Swapping side chains on a minibinder for a restriction enzyme R protein domain

The starting design is a 65-residue minibinder, a leading loop followed by three helices, that lies across the strands and loops of its target, a type I restriction enzyme R protein N-terminal domain-containing protein. All structures and outcomes here are computed predictions, and real binding may differ.

Target sequence: MNYPASLIAIEKEIQMGELKKRFDILVYKNDHPWLLIECKEMNTPIDEVVMQQLLRYQTVVQASYLIVTNGNDTRGIGRENDQLITLNTIPVYQ

Starting design: QNPAPLPSTPDEFIDQTLDALLGPYLSPEELSIQKEKMKAKVKNGGMKGFKEGLREVKKIVEKKQ

Predicted starting complex, target first:
């Protein structure tokens, strides 16, 4: 199929080497993962442990942006020009 | 065009996420209706409510593709 089946996948598993991780939201761009979002319960703090886990995912995943949120606190890490960046905005799909 | 800062409330998170996912497909009025529906789901069920509402968002996007 030359046509993507869906731009948005919900509760999609991604193979990252030997690791498999299910993300709550996956947005594709040009048939490749572009934005991955992990949703925590609203009362789960987004702390240093959570952010270290996100960093580990970012080193192995091919998506441009990874975001974790509990609804009250939203944080993200991107890869632009082969450099890791801390997100200060939600990326705009174009 | 300017990127918005990362959200610091559930309403901001919903607004920004639905802008990104549904903005290309819906008029401002239709988009506002979907945002209010999602805010109600999150108020009632937290992030589980958000994930349930995303199934409706996905259907909207698929219908417009």
């Amino acid at each position: 199929m030359n046509y993507p089946a869906s731009l948005i996948a919900i509760e999609k598993e991604i193979q990252m080497g030997e690791l498999k991780k299910r993300f709550d939201i996956l947005v594709y761009k040009n048939d490749h993962p572009w934005l991955l979002i992990e949703c925590k319960e609203m009362n789960t703090p987004i702390d240093e442990v959570v952010m270290q886990q996100l960093l580990r995912y970012q080193t192995v995943v091919q998506a441009s942006y990874l975001i974790v949120t509990n609804g009250n606190d939203t944080r993200g890490i991107g890869r632009e020009n082969d450099q890791l960046i801390t997100l200060n905005t939600i990326p705009v799909y174009q | 065009q300017n990127p918005a800062p990362l959200p610091s409330t559930p309403d901001e998170f919903i607004d920004q996420t639905l802008d990104a996912l549904l903005g290309p497909y819906l008029s401002p009025e239709e988009l506002s209706i979907q945002k209010e529906k999602m805010k109600a789901k999150v108020k009632n069920g937290g992030m589980k409510g958000f994930k349930e509402g995303l199934r409706e968002v996905k259907k909207i996007v698929e219908k417009k593709q």

The binder's loop runs along target Thr74 and Asn88 to Ile90. Its first helix sets Pro10, Phe13 and Leu21 against the target, and its third reaches from target Met42 past Asp24 and Ile25 to Ile8. Every swap is in the binder, and each mutant is built on the running best, initially this design.

What happens with F13T and M47N, when Phe13 rests on target Thr69 and Met47 on target Cys39 to Met42 and Asn70? Computed binding goes down sharply. The mutant has no reliable placement, probably because small polar groups replace two large hydrophobic ones, though their shares cannot be separated.

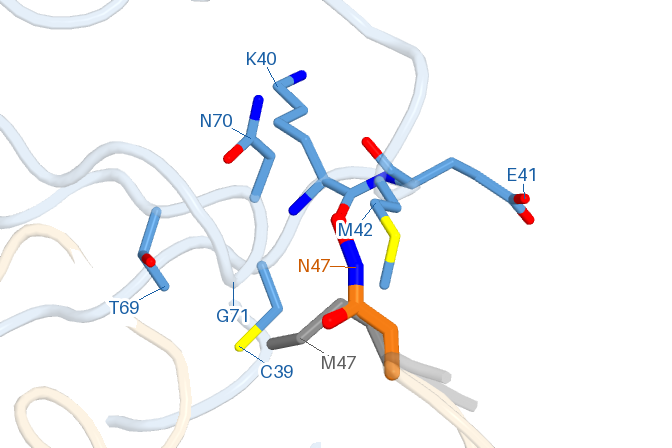
M47N is shown among target Cys39 to Met42 and Asn70, with the old side chain gray, the new one orange and target residues blue. The close-ups each come from a single predicted structure, whose polar contacts are dashed; the description keeps to bonds found in a majority of the models.

How does R55K fare, given that Arg55 only grazes target Ile10 and Glu11? It is predicted to be harmless but no better, and is not kept. Lys55 finds no lasting partner, while binder Gln65 gains a hydrogen bond to the target's Ser6 backbone. The arginine seems to contribute little here.

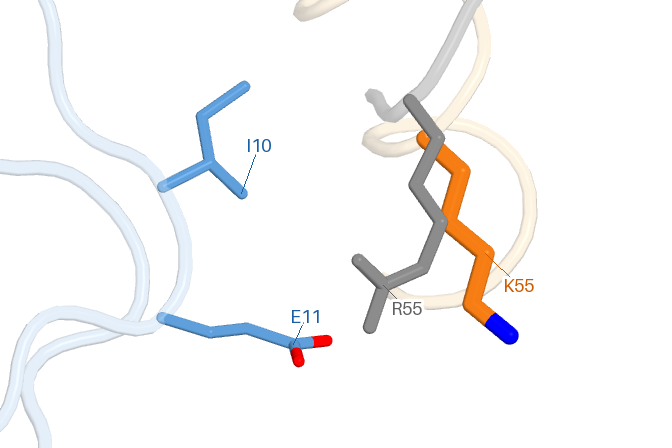
R55K is shown beside target Ile10 and Glu11.

What about Q1A, at a terminal glutamine with no stable target contact? Computed binding stays about level. Ala1 is equally unattached, which probably explains why.

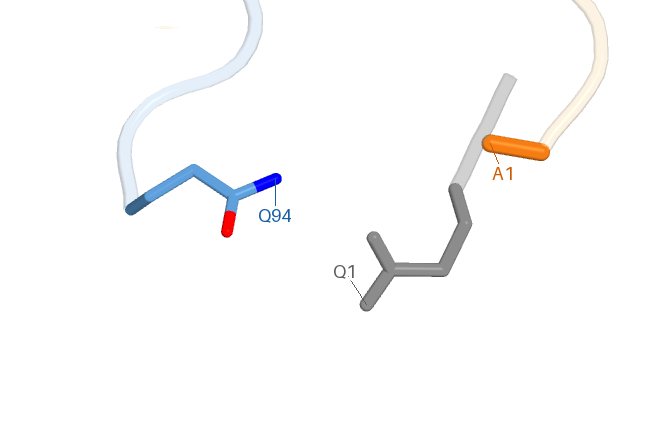
Q1A is shown with target Gln94.

Binder Ser8 brushes target Asn72, and Phe13 meets target Thr69; what do S8A and F13G do? The mutant underperforms badly in silico. It cannot be docked with confidence, plausibly because glycine removes the ring's packing and loosens the helix, although S8A may contribute.

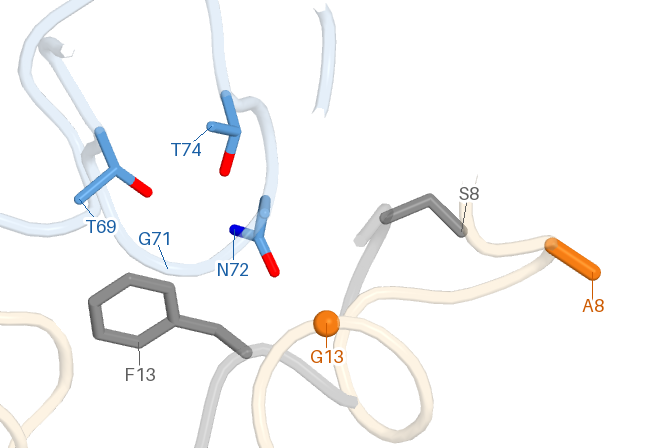
F13G and S8A are shown near target Thr69 and Asn72.

What if F13Q replaces the ring on target Thr69, while K48N replaces a lysine skimming target Glu41? The pair is predicted to be very harmful. No dependable arrangement emerges. Glutamine presumably cannot pack as a flat, nonpolar ring does, but neither swap is tested alone.

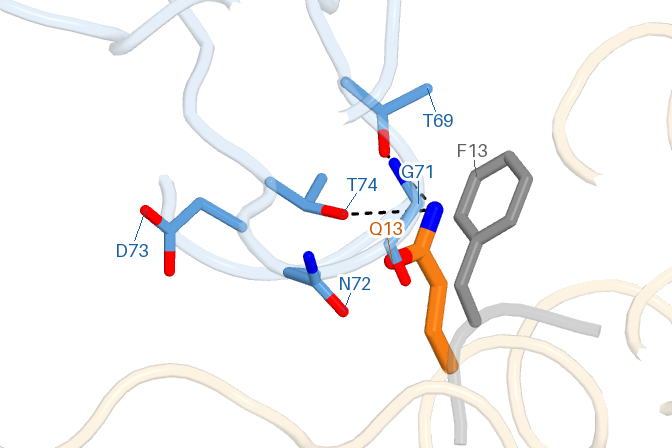
F13Q is shown near target Thr69 and Gly71 to Thr74.

Binder Lys51 forms a salt bridge with target Asp24; what follows from K51Y? Computed binding goes down. The binder's position becomes uncertain, likely because neutral tyrosine cannot supply the charge pairing.

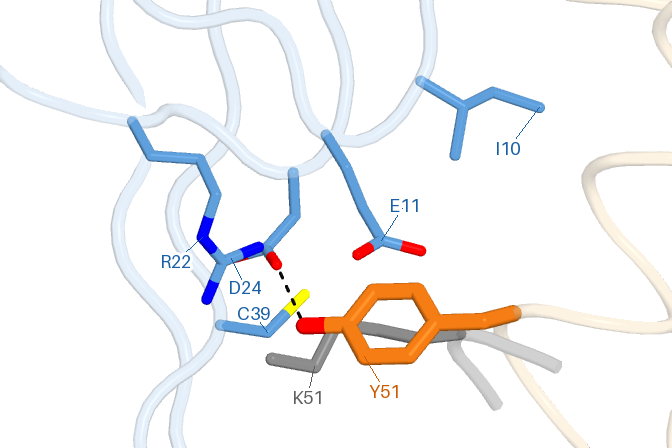
K51Y is shown with target Ile10, Glu11 and Asp24.

How do K58E and E62A fare, when Lys58 hydrogen-bonds to target Ser6 and leans on Ile10, and binder Glu62 grazes that serine? They roughly match the running best in silico, and the starting design stays. Glu58 keeps the Ile10 contact without the hydrogen bond, and Ala62 holds nothing. Either that bond matters little here or the swaps offset each other.

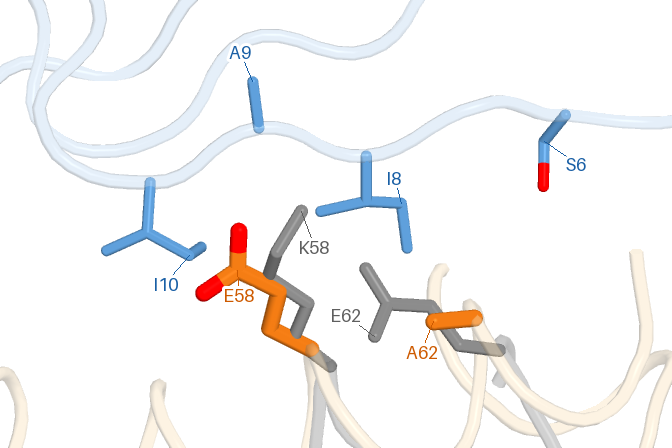
K58E and E62A are shown near target Ser6 and Ile10.

What comes of Y25F, which removes the hydroxyl from a first-helix tyrosine just reaching target Leu7? Computed binding goes up sharply, and this mutant becomes the running best. Phe25 nestles against target Leu7 and Tyr93. Binder Ala20 gains contact with target Val92 and a backbone hydrogen bond with Tyr93, and binder Lys51 reaches target Ile10, though binder Phe50 leaves target Cys39. Without a hydroxyl to bury, the ring probably settles closer and draws the helix toward the target's tail.

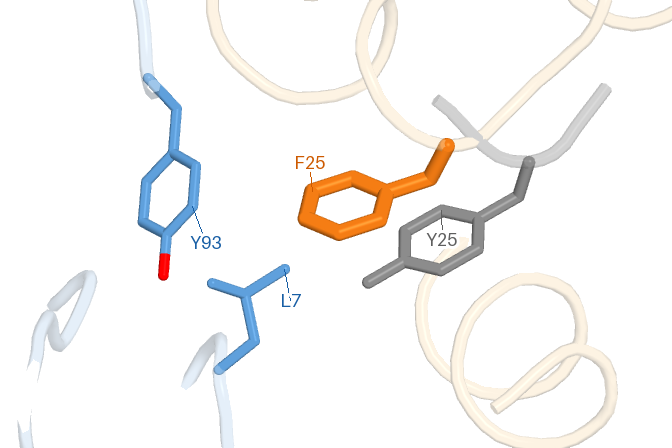
Y25F is shown with target Leu7 and Tyr93.

Binder Leu6 lies against target Thr74, Asn88 and Thr89, with a backbone hydrogen bond to Asn88, and binder Phe50 covers target Ile25; what do L6D and F50W bring? They are predicted to be very harmful. No convincing complex forms. A charge in a packed spot, an oversized ring, or both could be responsible.

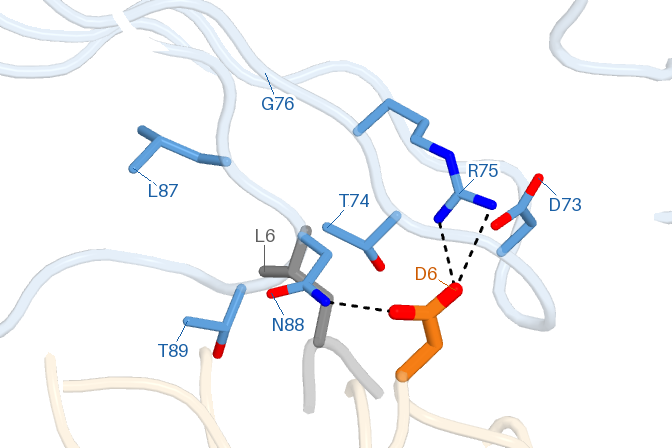
L6D is shown near target Thr74, Asn88 and Thr89.

What does T17L do, where the first helix's threonine lightly meets target Ile37 and Ile90? It underperforms by a wide margin in silico. Leu17 only skims those two and target Ile25. Despite some new contacts elsewhere, binder Pro10 loses target Met42 and Asn72, and binder Ala20 loses target Val92. The larger side chain may nudge the helix out of its seat.

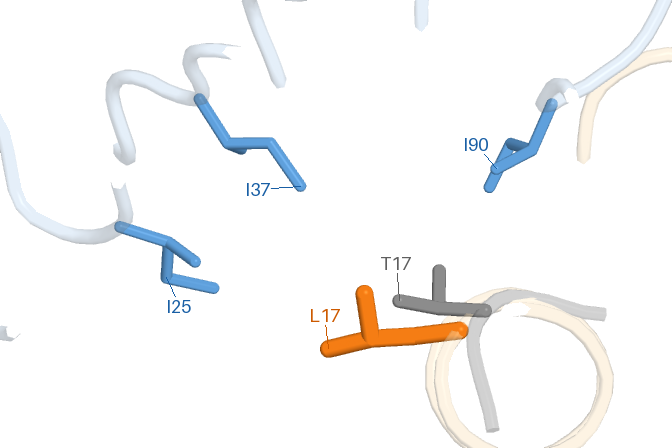
T17L is shown with target Ile25, Ile37 and Ile90.

With binder Met47 now against target Cys39, Met42 and Asn70, and binder Glu62 near target Ser6, how do M47Q and E62K fare? Computed binding goes down steeply. Gln47 hydrogen-bonds to the target's Cys39 backbone and lies on Lys40 and Glu41, but the binder shifts, and its Ala20 loses target Val92 and the bond to Tyr93. The polar amide may favor a different seating, although E62K could share the blame.

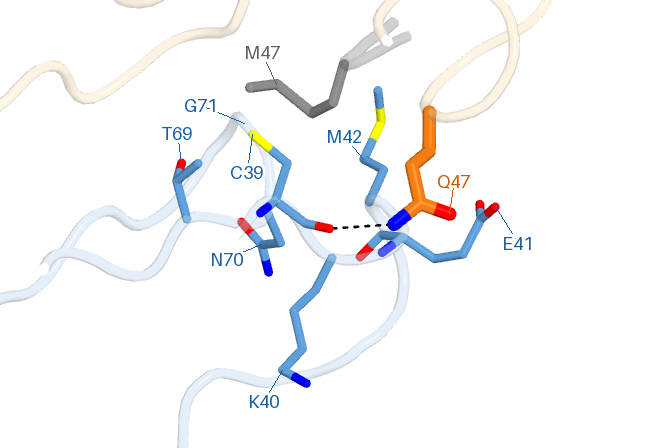
M47Q is shown among target Cys39 to Met42 and Asn70.

What results from F13Y and K51E, when Phe13 touches target Thr69, and Lys51 lies on target Ile10 and Ile25 while pairing with Glu11 and Asp24? The mutant falls far behind in silico. Its placement is unresolved. Glu51 would likely be repelled by both acids, and the hydroxyl on Tyr13 may add a cost.

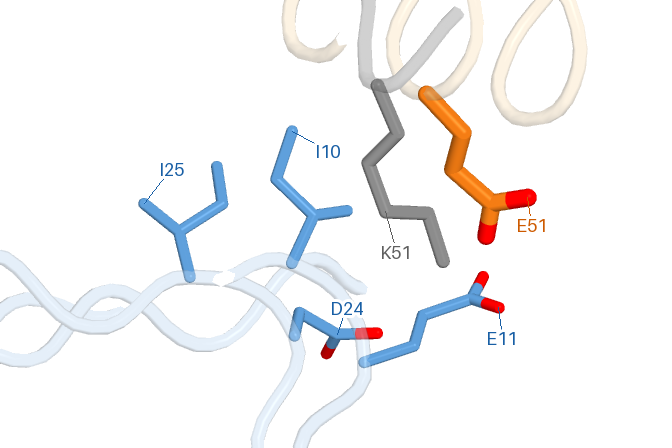
K51E, laid onto the earlier design's pose, is shown with target Glu11 and Asp24.

And K58E alone, now that Lys58 rests on target Ile8 and hydrogen-bonds to its backbone and to Ser6? This is predicted to be very harmful. Glu58 touches target Ile10 but makes neither bond, and binder Ala20 lets go of target Val92 and Tyr93. The same swap is tolerated alongside E62A in the starting design, so perhaps the lysine matters more after Y25F, or keeping Glu62 places two repelling charges a helical turn apart.

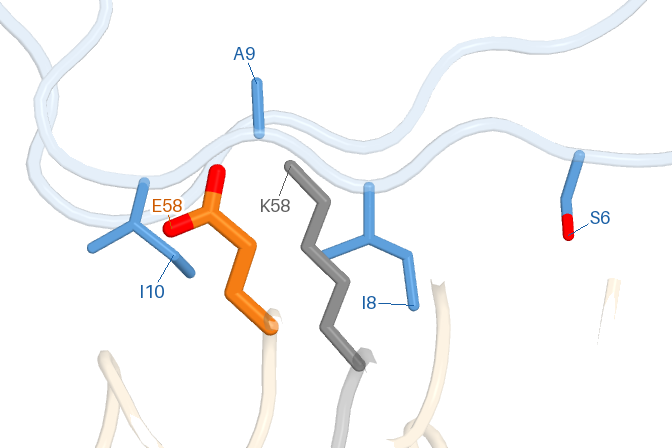
K58E is shown with target Ser6, Ile8 and Ile10.

How does K51M fare, replacing the lysine that spans target Ile10, Glu11, Asp24 and Ile25? Computed binding goes down a long way. Met51 touches only Asp24, and both salt bridges vanish. Taken with the tyrosine and glutamate mutants, this suggests that a long side chain is insufficient without the positive charge.

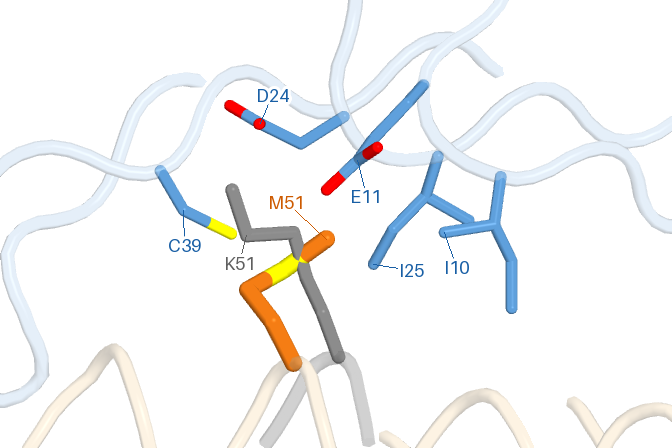
K51M is shown with target Ile10, Glu11, Asp24 and Ile25.

What of S8T and F13H, changing the serine near target Asn72 and the ring on target Thr69? The mutant underperforms heavily in silico. It finds no clear resting place, perhaps because histidine is smaller and more polar. Every mutant lacking Phe13 behaves this way, which implicates that position, though each carries a second swap.

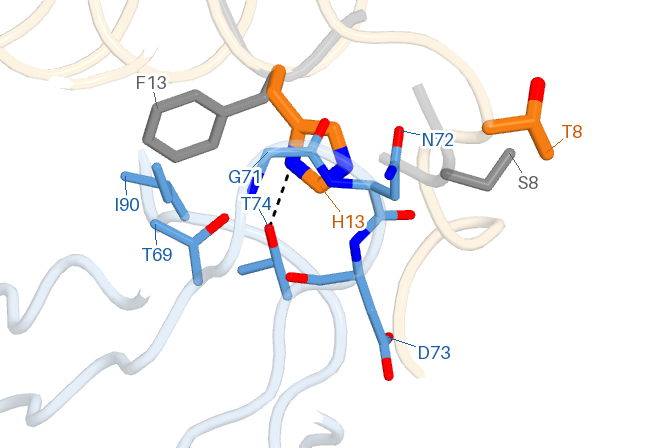
F13H and S8T are shown near target Thr69, Asn72 and Ile90.

What does M47L do in place of the methionine against target Cys39, Met42 and Asn70? It is predicted to be very harmful. Leu47 contacts target Glu41 instead, while binder Pro10 loses target Met42 and Asn72. Hydrophobicity alone seems inadequate, and methionine's slender, flexible chain may reach where branched leucine cannot.

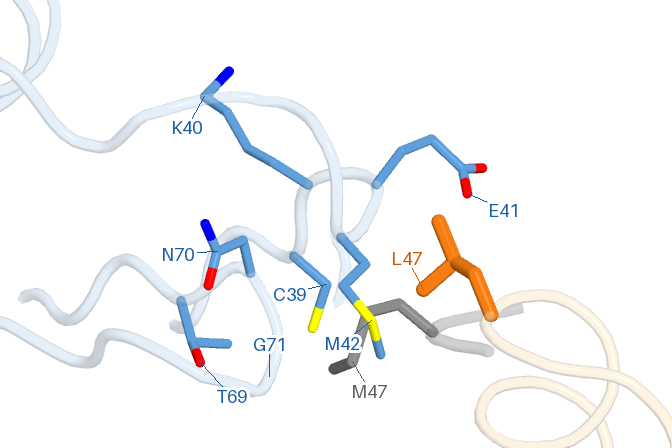
M47L is shown among target Cys39 to Met42 and Asn70.

Binder Gln16 and Pro24 make only glancing contact with target Ile90 and Tyr93, respectively; what follows from Q16N and P24K? The mutant outperforms the running best in silico and replaces it. Asn16 remains marginal, while Lys24 lies along target Tyr93 and Gln94 and hydrogen-bonds to the Gln94 backbone. A better hold on the tail, or relief from a helical proline, may explain the gain, but neither swap is isolated.

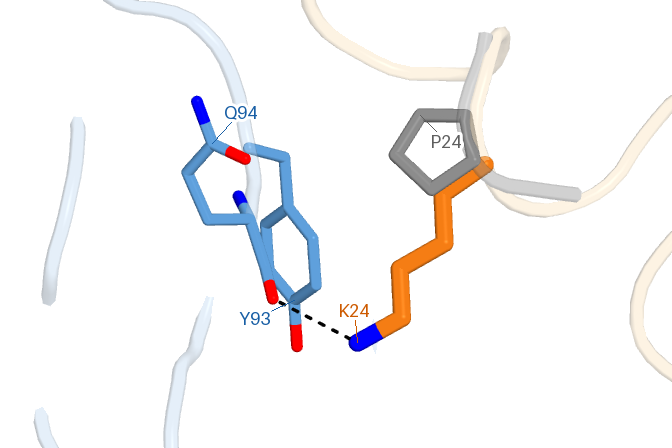
P24K is shown with target Tyr93 and Gln94.

What happens with P5N and P10A, when Pro5 brushes target Asn88 and Thr89, and Pro10 sits on target Met42, Gly71 and Asn72? Computed binding hardly moves, and the swaps are not kept. Asn5 has no regular partner and Ala10 only grazes the same patch. Binder Pro3 loses target Thr89, while binder Phe13 gains target Ile90. The two replaced prolines appear dispensable.

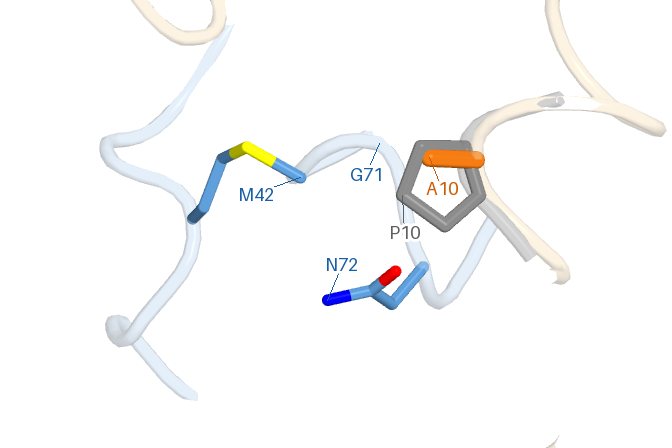
P10A is shown with target Met42, Gly71 and Asn72.

The best design overall carries Q16N, P24K and Y25F. It far outperforms the start in silico, and its interface is predicted with confidence.

Final design: QNPAPLPSTPDEFIDNTLDALLGKFLSPEELSIQKEKMKAKVKNGGMKGFKEGLREVKKIVEKKQ

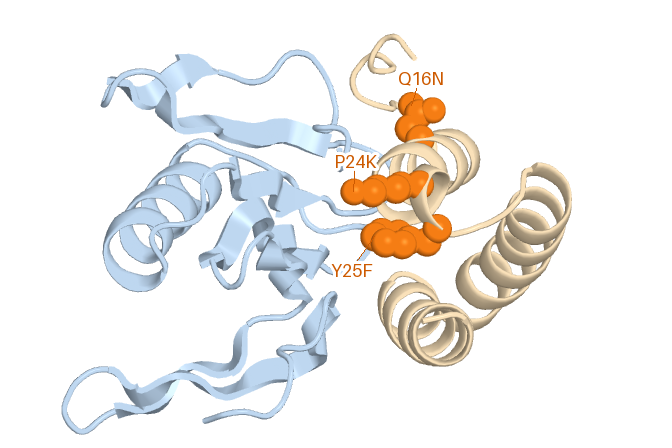
The final complex is shown with the target pale blue, the binder pale orange and the side chains that differ from the start as orange spheres.

The predictions favor a binder whose first helix engages the target's tail. That means phenylalanine at 25 against target Leu7 and Tyr93, a backbone hydrogen bond from binder Ala20 to target Tyr93, and probably lysine at 24 reaching target Gln94. On the third helix they favor flexible methionine at 47 beside target Cys39, a positive charge at 51 for target Glu11 and Asp24, and, in this design, lysine at 58 bonding to the target's Ile8 backbone. The binder's hydrophobic Phe13, Leu6 and Phe50 also look worth keeping, although that evidence comes from paired swaps.

The predictions disfavor polar or small replacements at binder position 13, leucine at 17, branched or polar side chains at 47, and neutral or acidic ones at 51. Binder positions 1, 5, 10 and 55 tolerate the swaps tried, with no predicted gain.